# Redesigning a minibinder against HigA

The target was the bacterial killer suppression protein HigA.

Target sequence: MEIAFKSKKLRDICQNELTAKKELGYKVSTKLKHRLADIRAAGTIFEIVVGNPRELLESKSNYIMDIGENYIIRFSANHVNNPRTSDQKIDWKKVTRIKILSIEENE

Starting binder sequence: NPKLSEETLEELQGYLASYFFFEDEDEGDKEAKKAKKKAISKVIALIEKYKGNPKALEKAQKELSEILSNVPGLSNFEIQILMEKLYKELQ

This is the structural model for those sequences.
Amino acid sequence: MEIAFKSKKLRDICQNELTAKKELGYKVSTKLKHRLADIRAAGTIFEIVVGNPRELLESKSNYIMDIGENYIIRFSANHVNNPRTSDQKIDWKKVTRIKILSIEENE
Amino acid sequence: NPKLSEETLEELQGYLASYFFFEDEDEGDKEAKKAKKKAISKVIALIEKYKGNPKALEKAQKELSEILSNVPGLSNFEIQILMEKLYKELQ
Repeated sequence: MEIAFKSKKLRDICQNELTAKKELGYKVSTKLKHRLADIRAAGTIFEIVVGNPRELLESKSNYIMDIGENYIIRFSANHVNNPRTSDQKIDWKKVTRIKILSIEENE
Repeated sequence: NPKLSEETLEELQGYLASYFFFEDEDEGDKEAKKAKKKAISKVIALIEKYKGNPKALEKAQKELSEILSNVPGLSNFEIQILMEKLYKELQ
């Protein structure tokens, strides 16, 4: 899947290992690198089994994955016209472009 | 002479904009915004010019690299990602 970023800060964390290690520490930054590689390689989110990928339906149909140490990565579909099912939910089977929205420590 | 559909054009413009524009970008840089919009138009025109022409593929990639290299704030890593995606659009 194609990956874009909400902010320059998120782009720098996701694309620069030194920035990721500084902001998140060694363990989380290493898992972030692996999770991003899995997302890039996957045709759909359903091809990814590591990191407990799961949808947050009440949060505008965002997806989250675990990246270790109670950190999560949150992302959305990133099409101009996002694919939807008949009940107007995001049709993640057809999503091929995502945008990283945040990297958060989940308490 | 393949002409891109209106839907394909909108998706490609939105895709490029997602790499060129950020929510934390300063409003005051009007010249950078103008250059990014111009670059999107140039990429679209390039694809419409060369799409489906295997003999022009090397020339198209060279022109595409030049356009992307002049986009303000675009990283070398992002240029590489965009080159791969847009190469597929040229075929």

All structures and outcomes here come from computation, not from experiment.

## 1. Glu10→Asn

Each candidate was built on the best design so far, called the template, which at first was the starting binder. Its Glu10, in helix 1, only grazed the target's Val80 and Asn81, and was changed to the shorter, neutral asparagine.

The candidate ranked lower and was set aside. It could not be placed on HigA with confidence, and the faint original contacts do not explain the drop.

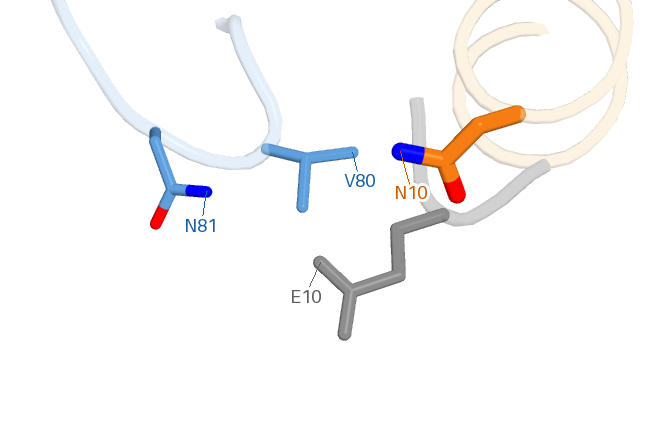
Glu10→Asn beside the target's Val80 and Asn81, with the old side chain in gray, the new one in orange and target residues in blue. Only one of the repeated predictions is pictured each time, with dashes for its possible hydrogen bonds; the text goes by what most predictions agree on, which may be fewer bonds.

## 2. Gly14→Glu + Phe22→Asp + Asn76→Asp + Glu78→Asp

The binder's loop residue Phe22 lay against HigA's Ser7, Lys8 and Arg11. In helix 4, Glu78 formed a salt bridge with that arginine and touched the target's Gln15, while Asn76 had no lasting contact. Gly14, in helix 1, brushed HigA's Val80.

Together the changes were predicted to destabilize the complex, and no reliable binding mode emerged. Losing the aromatic ring or shortening the salt-bridging side chain could have been responsible, but the effects cannot be separated.

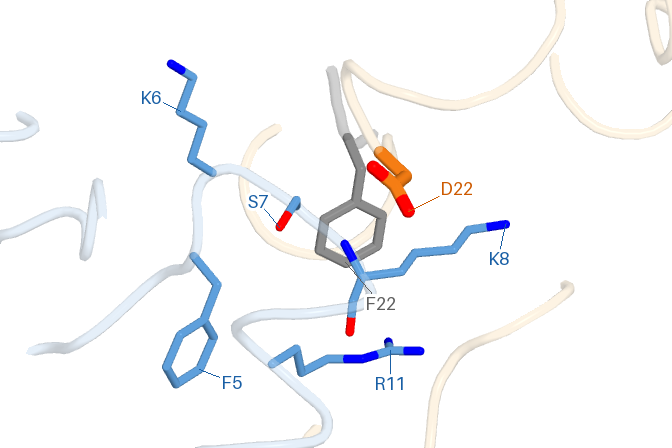
Phe22→Asp, overlaid on the template's pose, with the target's Phe5, Lys6, Ser7, Lys8 and Arg11.

## 3. Glu10→Lys

This change reversed the charge of Glu10, the helix 1 residue at the fringe of the target's Val80 and Asn81.

The lysine version ranked below the template. Its position on HigA was uncertain, so the loss cannot be traced to a particular contact.

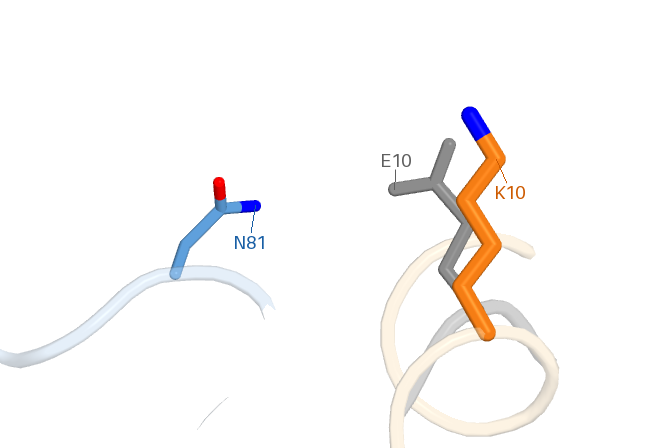
Glu10→Lys next to the target's Asn81.

## 4. Gly73→Leu

Gly73 sat in a binder loop, where its backbone formed a hydrogen bond with HigA's Arg11. Leucine put a branched, hydrophobic side chain there.

The prediction was a less stable complex, with no well-defined arrangement. Glycine permits backbone angles that other residues disfavor, so leucine may have distorted the loop.

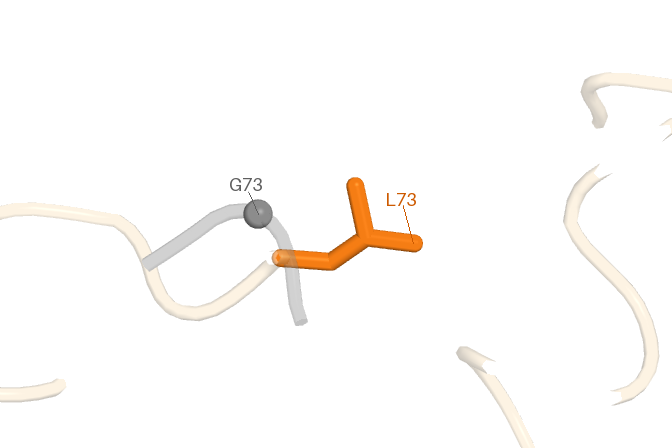
Gly73→Leu, overlaid on the template's pose, with no target residue near enough to be drawn.

## 5. Glu10→Arg

Long, positively charged arginine replaced Glu10 and its glancing contact with the target's Val80 and Asn81.

This candidate ranked lower and gave no trustworthy model of the complex. Since asparagine, lysine and arginine all removed a negative charge, that charge may have helped in the starting binder, although no salt bridge pointed to it.

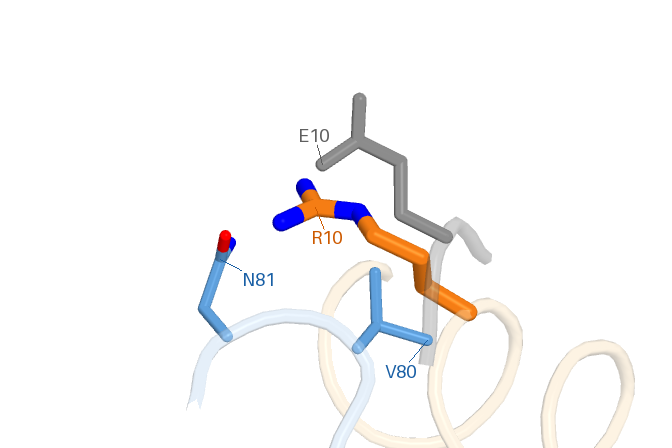
Glu10→Arg beside the target's Val80 and Asn81.

## 6. Lys85→Ala

In the binder's helix 4, Lys85 held its positive charge close to another, that of HigA's Arg97. Alanine cut the side chain back to a methyl group.

The change was predicted to stabilize the complex greatly, and the candidate became the template. Ala85 had no persistent contact with HigA, so the likely benefit was relief from charge repulsion.

The interface also shifted elsewhere. The binder's Tyr15 gained a hydrogen bond to the backbone of HigA's Ile3, Ser18 gained one to HigA's Asn78, and Tyr19 settled against HigA's Ala4. In exchange, Glu11 lost its salt bridge to the target's Arg97, Tyr19 its hydrogen bond to the Ile3 backbone, and Glu23 its backbone hydrogen bond with the target's Lys6.

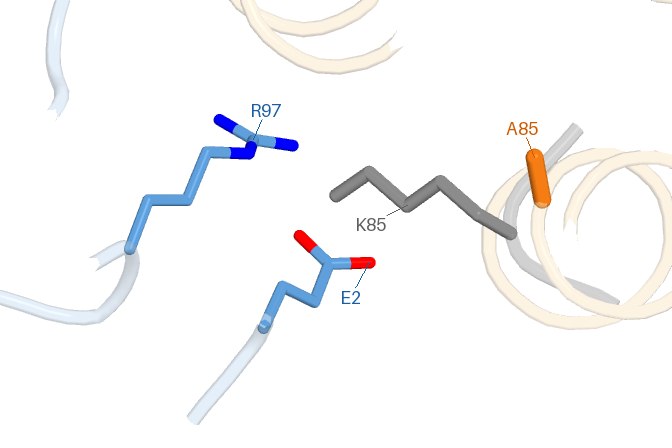
Lys85→Ala with the target's Glu2 and Arg97.

## 7. Glu10→Asn + Glu11→Asp + Lys33→Tyr + Leu86→Phe

In the new template, Glu10 rested on HigA's Val80. Its helix 1 neighbor Glu11 lay against the target's His79 and Val80 and hydrogen-bonded to the backbone of Val80 and Asn81. Lys33 in helix 2 and Leu86 in helix 4 had no regular contact with HigA.

The combination ranked higher, and all four changes were carried forward as the template. Asp11 stayed against His79 and kept the bond to the Val80 backbone, while adding a hydrogen bond to His79 and a salt bridge with the target's Arg97. Asn10 only skimmed Val80, and Tyr33 and Phe86 did not engage HigA.

The shorter acid at position 11 plausibly fitted this polar site better, but no candidate isolated it. Glu10→Asn had ranked lower on its own, so either its companions outweighed it or its effect depended on the template.

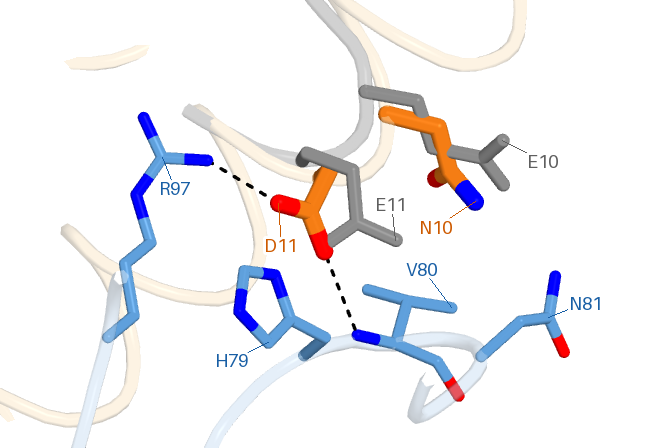
Glu11→Asp and Glu10→Asn with the target's His79, Val80, Asn81 and Arg97.

## 8. Phe22→Ile

The ring of the binder's Phe22 now covered HigA's Phe5, Ser7, Lys8 and Arg11. Isoleucine offered a smaller, branched hydrophobic group.

A steep fall in rank followed, and the binder could not be reliably positioned. Hydrophobicity alone seemed insufficient: a broad, flat ring probably suited the target's phenylalanine and long lysine and arginine side chains better.

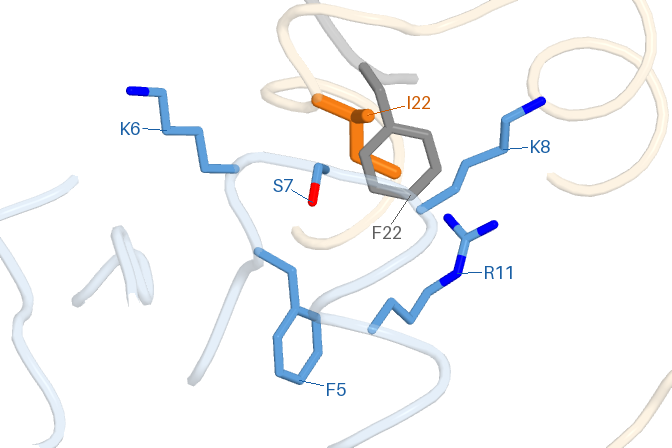
Phe22→Ile among the target's Phe5, Lys6, Ser7, Lys8 and Arg11.

## 9. Asn10→Ala + Phe22→Leu + Gln80→Gly + Ile81→Val

Phe22, on the target patch around Lys8, was changed along with Asn10, which grazed HigA's Val80. In helix 4, Ile81 lightly touched the target's Arg40, and Gln80 had no consistent partner on HigA.

This set was predicted to destabilize the complex severely. Leu22 still reached the target's Ser7, Lys8 and Arg11 but missed Phe5. Val81 no longer engaged HigA, and Ala10 still grazed Val80. The binder's Glu78 also lost its packing against Arg11.

New contacts from the binder's Glu23 to HigA's Lys6, and from Asp24 to HigA's Lys8, did not compensate. The missing ring is one possible cause, though glycine and valine could also have weakened helix 4.

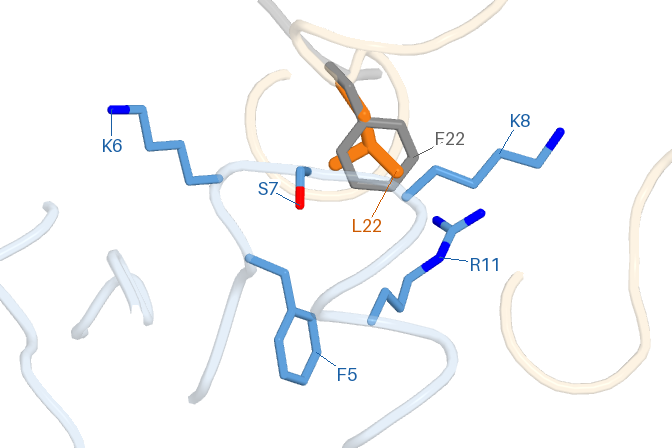
Phe22→Leu with the target's Phe5, Lys6, Ser7, Lys8 and Arg11.

## 10. Phe77→Tyr

Phe77, in the binder's helix 4, leaned on HigA's Gln15. Tyrosine added a hydroxyl to its ring.

The candidate ranked lower. Tyr77 kept the contact and formed a hydrogen bond to the Gln15 backbone, but the binder's Tyr15 lost its bond to the target's Ile3 backbone, and Glu84 lost its salt bridge with the target's Arg40. The new bond may have come at the cost of fit elsewhere.

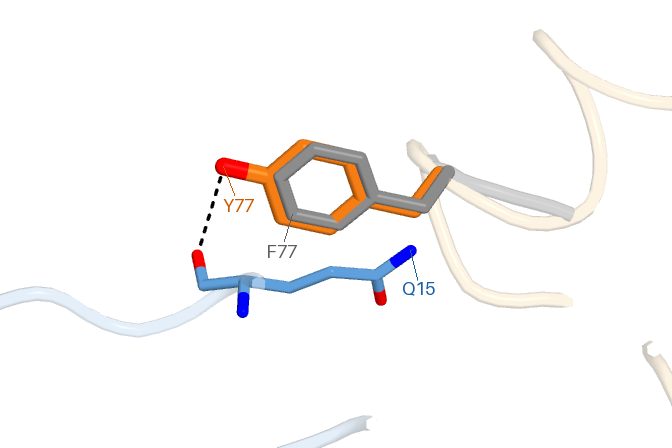
Phe77→Tyr beside the target's Gln15.

## 11. Ile81→Leu

Ile81, in helix 4, made only marginal contact with HigA's Arg40. Leucine has the same atoms with the branch in a different place.

The complex was predicted to be much less stable, and its geometry was left uncertain. The light target contact does not account for so large an effect; perhaps isoleucine's shape mattered to the binder's own packing.

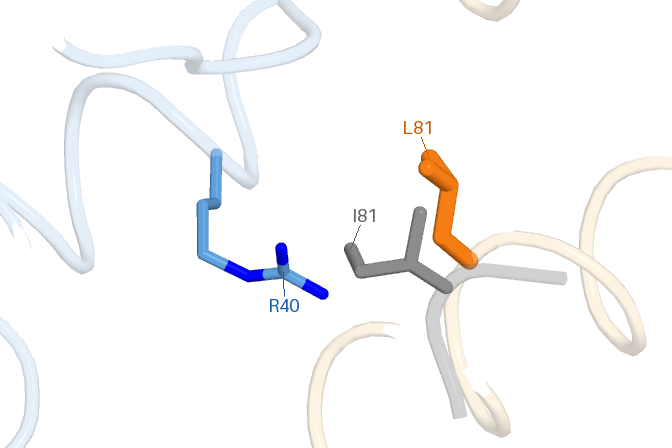
Ile81→Leu, overlaid on the template's pose, near the target's Arg40.

## 12. Leu12→Glu + Gly14→Ile + Phe22→Ile + Asp24→Lys

In helix 1, Leu12 just reached HigA's Arg97 and Gly14 its Val80. In the binder's loop, Asp24 brushed the target's Lys6 and Ser7, beside the patch covered by Phe22.

The candidate fell far down the ranking, with no dependable placement on HigA. Phe22→Ile had caused a large drop alone and may have sufficed here, so little can be learned about the other changes.

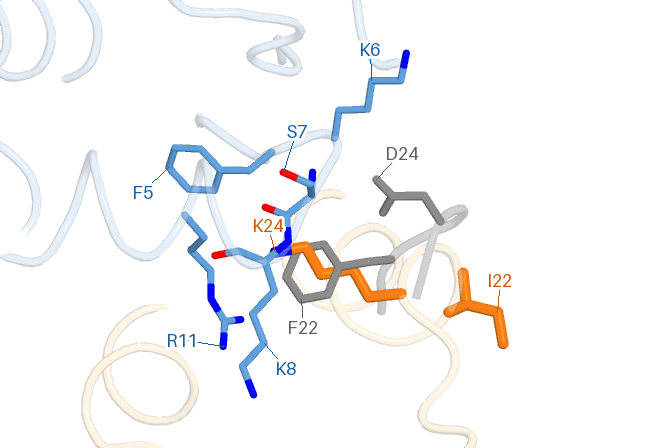
Phe22→Ile and Asp24→Lys, overlaid on the template's pose, with the target's Phe5, Lys6, Ser7, Lys8 and Arg11.

## 13. Asp11→Phe + Leu12→Ile + Glu25→Ala + Phe77→Asn

Asp11 bonded to HigA's His79, Val80 and Arg97, and Leu12 grazed that arginine. The loop residue Glu25 rested on the target's Lys8, and Phe77 on its Gln15.

Strong destabilization was predicted, and the new contacts could not be established. Phenylalanine can supply neither aspartate's hydrogen bonds nor its charge, making position 11 a reasonable but unproven suspect.

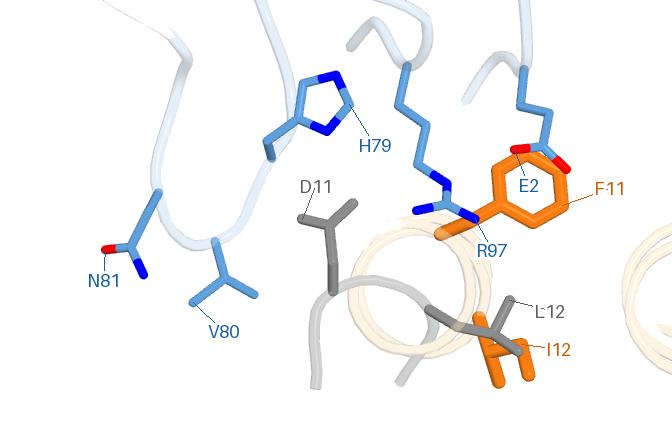
Asp11→Phe and Leu12→Ile, overlaid on the template's pose, with the target's Glu2, His79, Val80, Asn81 and Arg97.

## 14. Asn10→Val + Asp11→Lys + Phe22→Asn + Phe77→Gln

Asn10 and Asp11 faced the HigA loop around Val80, with Asp11 also paired to the target's Arg97. Phe22 and Phe77, whose rings met HigA around Lys8 and Gln15 respectively, both became polar amides.

This candidate ranked far below the template and lacked a convincing bound structure. Lys11 would have brought a like charge toward Arg97, and Asn22 offered no ring for packing. Either or both could have contributed.

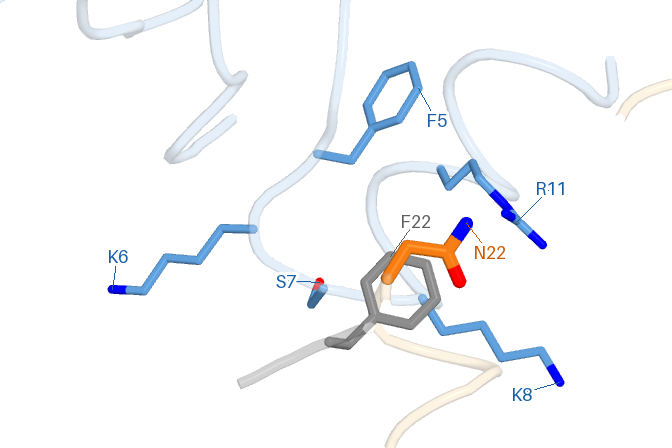
Phe22→Asn, overlaid on the template's pose, with the target's Phe5, Lys6, Ser7, Lys8 and Arg11.

## 15. Asp11→Val + Tyr15→His + Glu23→Gln + Asp24→Tyr

Tyr15, in helix 1, nestled against HigA's Glu2, Ile3, Ala4 and Arg97 and hydrogen-bonded to the Ile3 backbone. Asp11 and Glu23 formed salt bridges with the target's Arg97 and Lys99 respectively, while Asp24 skimmed its Lys6 and Ser7.

The changes were predicted to destabilize the complex sharply, leaving no clear binding orientation. Removing acids that faced a basic surface probably hurt, and histidine may have been too short to stand in for tyrosine, but their shares are unknown.

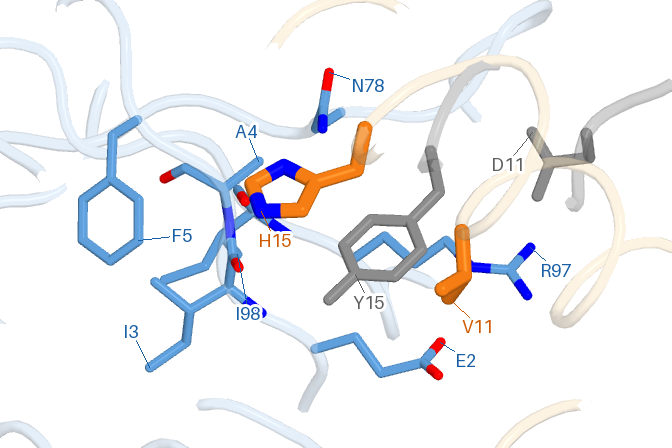
Tyr15→His and Asp11→Val, overlaid on the template's pose, with target residues including Glu2, Ile3, Ala4 and Arg97.

## 16. Phe77→Glu

Negatively charged glutamate replaced the helix 4 ring that lay on HigA's Gln15.

The rank was essentially unchanged, and the template kept Phe77. Glu77 also packed against Gln15, suggesting that this contact did not require a ring. The salt bridge from the binder's Glu84 to the target's Arg40 disappeared, so its loss alone is unlikely to explain the drop with tyrosine.

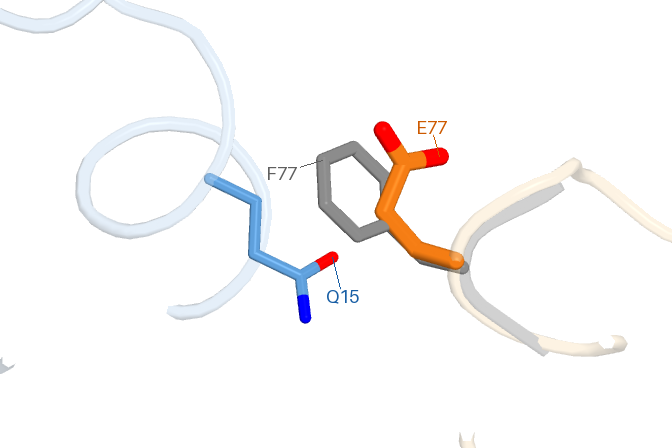
Phe77→Glu beside the target's Gln15.

## 17. Asn10→Lys

Lysine added a positive charge in place of Asn10, which had only a faint contact with HigA's Val80.

The candidate ranked about level with the template and was not adopted. Lys10 touched Val80 just as lightly, as might be expected at the edge of an interface. Unlike Glu10→Lys, this change removed no acid and was made on a different template, either of which might explain the contrast.

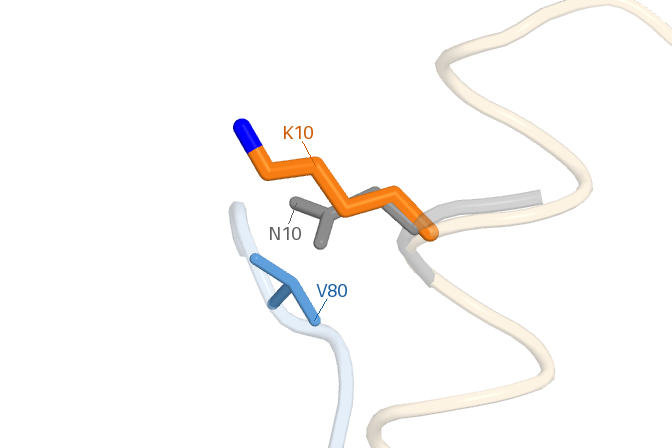
Asn10→Lys near the target's Val80.

## 18. Asp11→Ile

Hydrophobic isoleucine replaced Asp11, which hydrogen-bonded to HigA's His79 and Val80 backbone and paired with its Arg97.

This single change ranked far lower, and no bound arrangement was credible. It supports the inference that this site favored a side chain able to accept hydrogen bonds and balance a positive charge, in line with the candidates carrying phenylalanine, lysine or valine there.

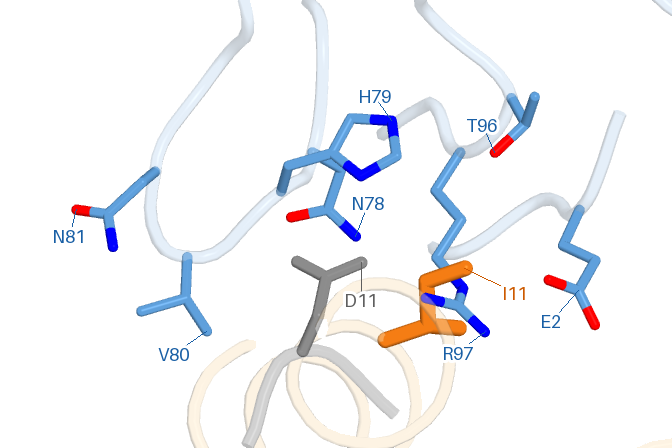
Asp11→Ile, overlaid on the template's pose, with target residues including His79, Val80, Asn81 and Arg97.

## What HigA wants from a binder

The best design was candidate 7, which carried Glu10→Asn + Glu11→Asp + Lys33→Tyr + Lys85→Ala + Leu86→Phe. It ranked far above the starting binder, and its interface was predicted with confidence.

Final binder sequence: NPKLSEETLNDLQGYLASYFFFEDEDEGDKEAYKAKKKAISKVIALIEKYKGNPKALEKAQKELSEILSNVPGLSNFEIQILMEAFYKELQ

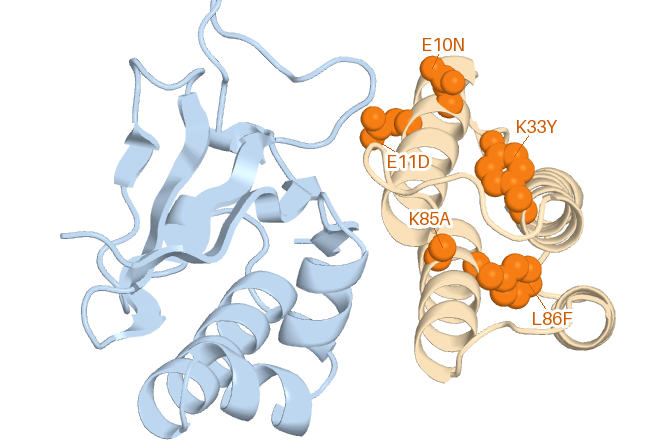
The whole final complex, with HigA in pale blue, the binder in pale orange and side chains that differ from the start as orange spheres.

The predictions favored matching the charge of HigA's Arg97. That meant an acid at binder position 11, where aspartate also bonded to the target's His79 and Val80, and small, neutral alanine in place of lysine at position 85. At position 22 they favored phenylalanine, spread across the target's Phe5, Ser7, Lys8 and Arg11. Every candidate that replaced it ranked lower, though only isoleucine was tested alone.

The modelled interface also rested on the binder's Tyr15 and Tyr19, which combined aromatic packing with hydrogen bonds near HigA's N-terminus, and on Ser18, bonded to HigA's Asn78. Salt bridges joined the binder's Glu23, Glu78, Glu84 and Lys88 to the target's Lys99, Arg11, Arg40 and Glu2, respectively. None of these positions was tested individually.

The final template tolerated lysine at position 10 and glutamate at 77. The predictions argued against tyrosine at 77, leucine in place of Gly73 or Ile81, a hydrophobic residue at 11, loss of the ring at 22, and a positive charge beside HigA's Arg97.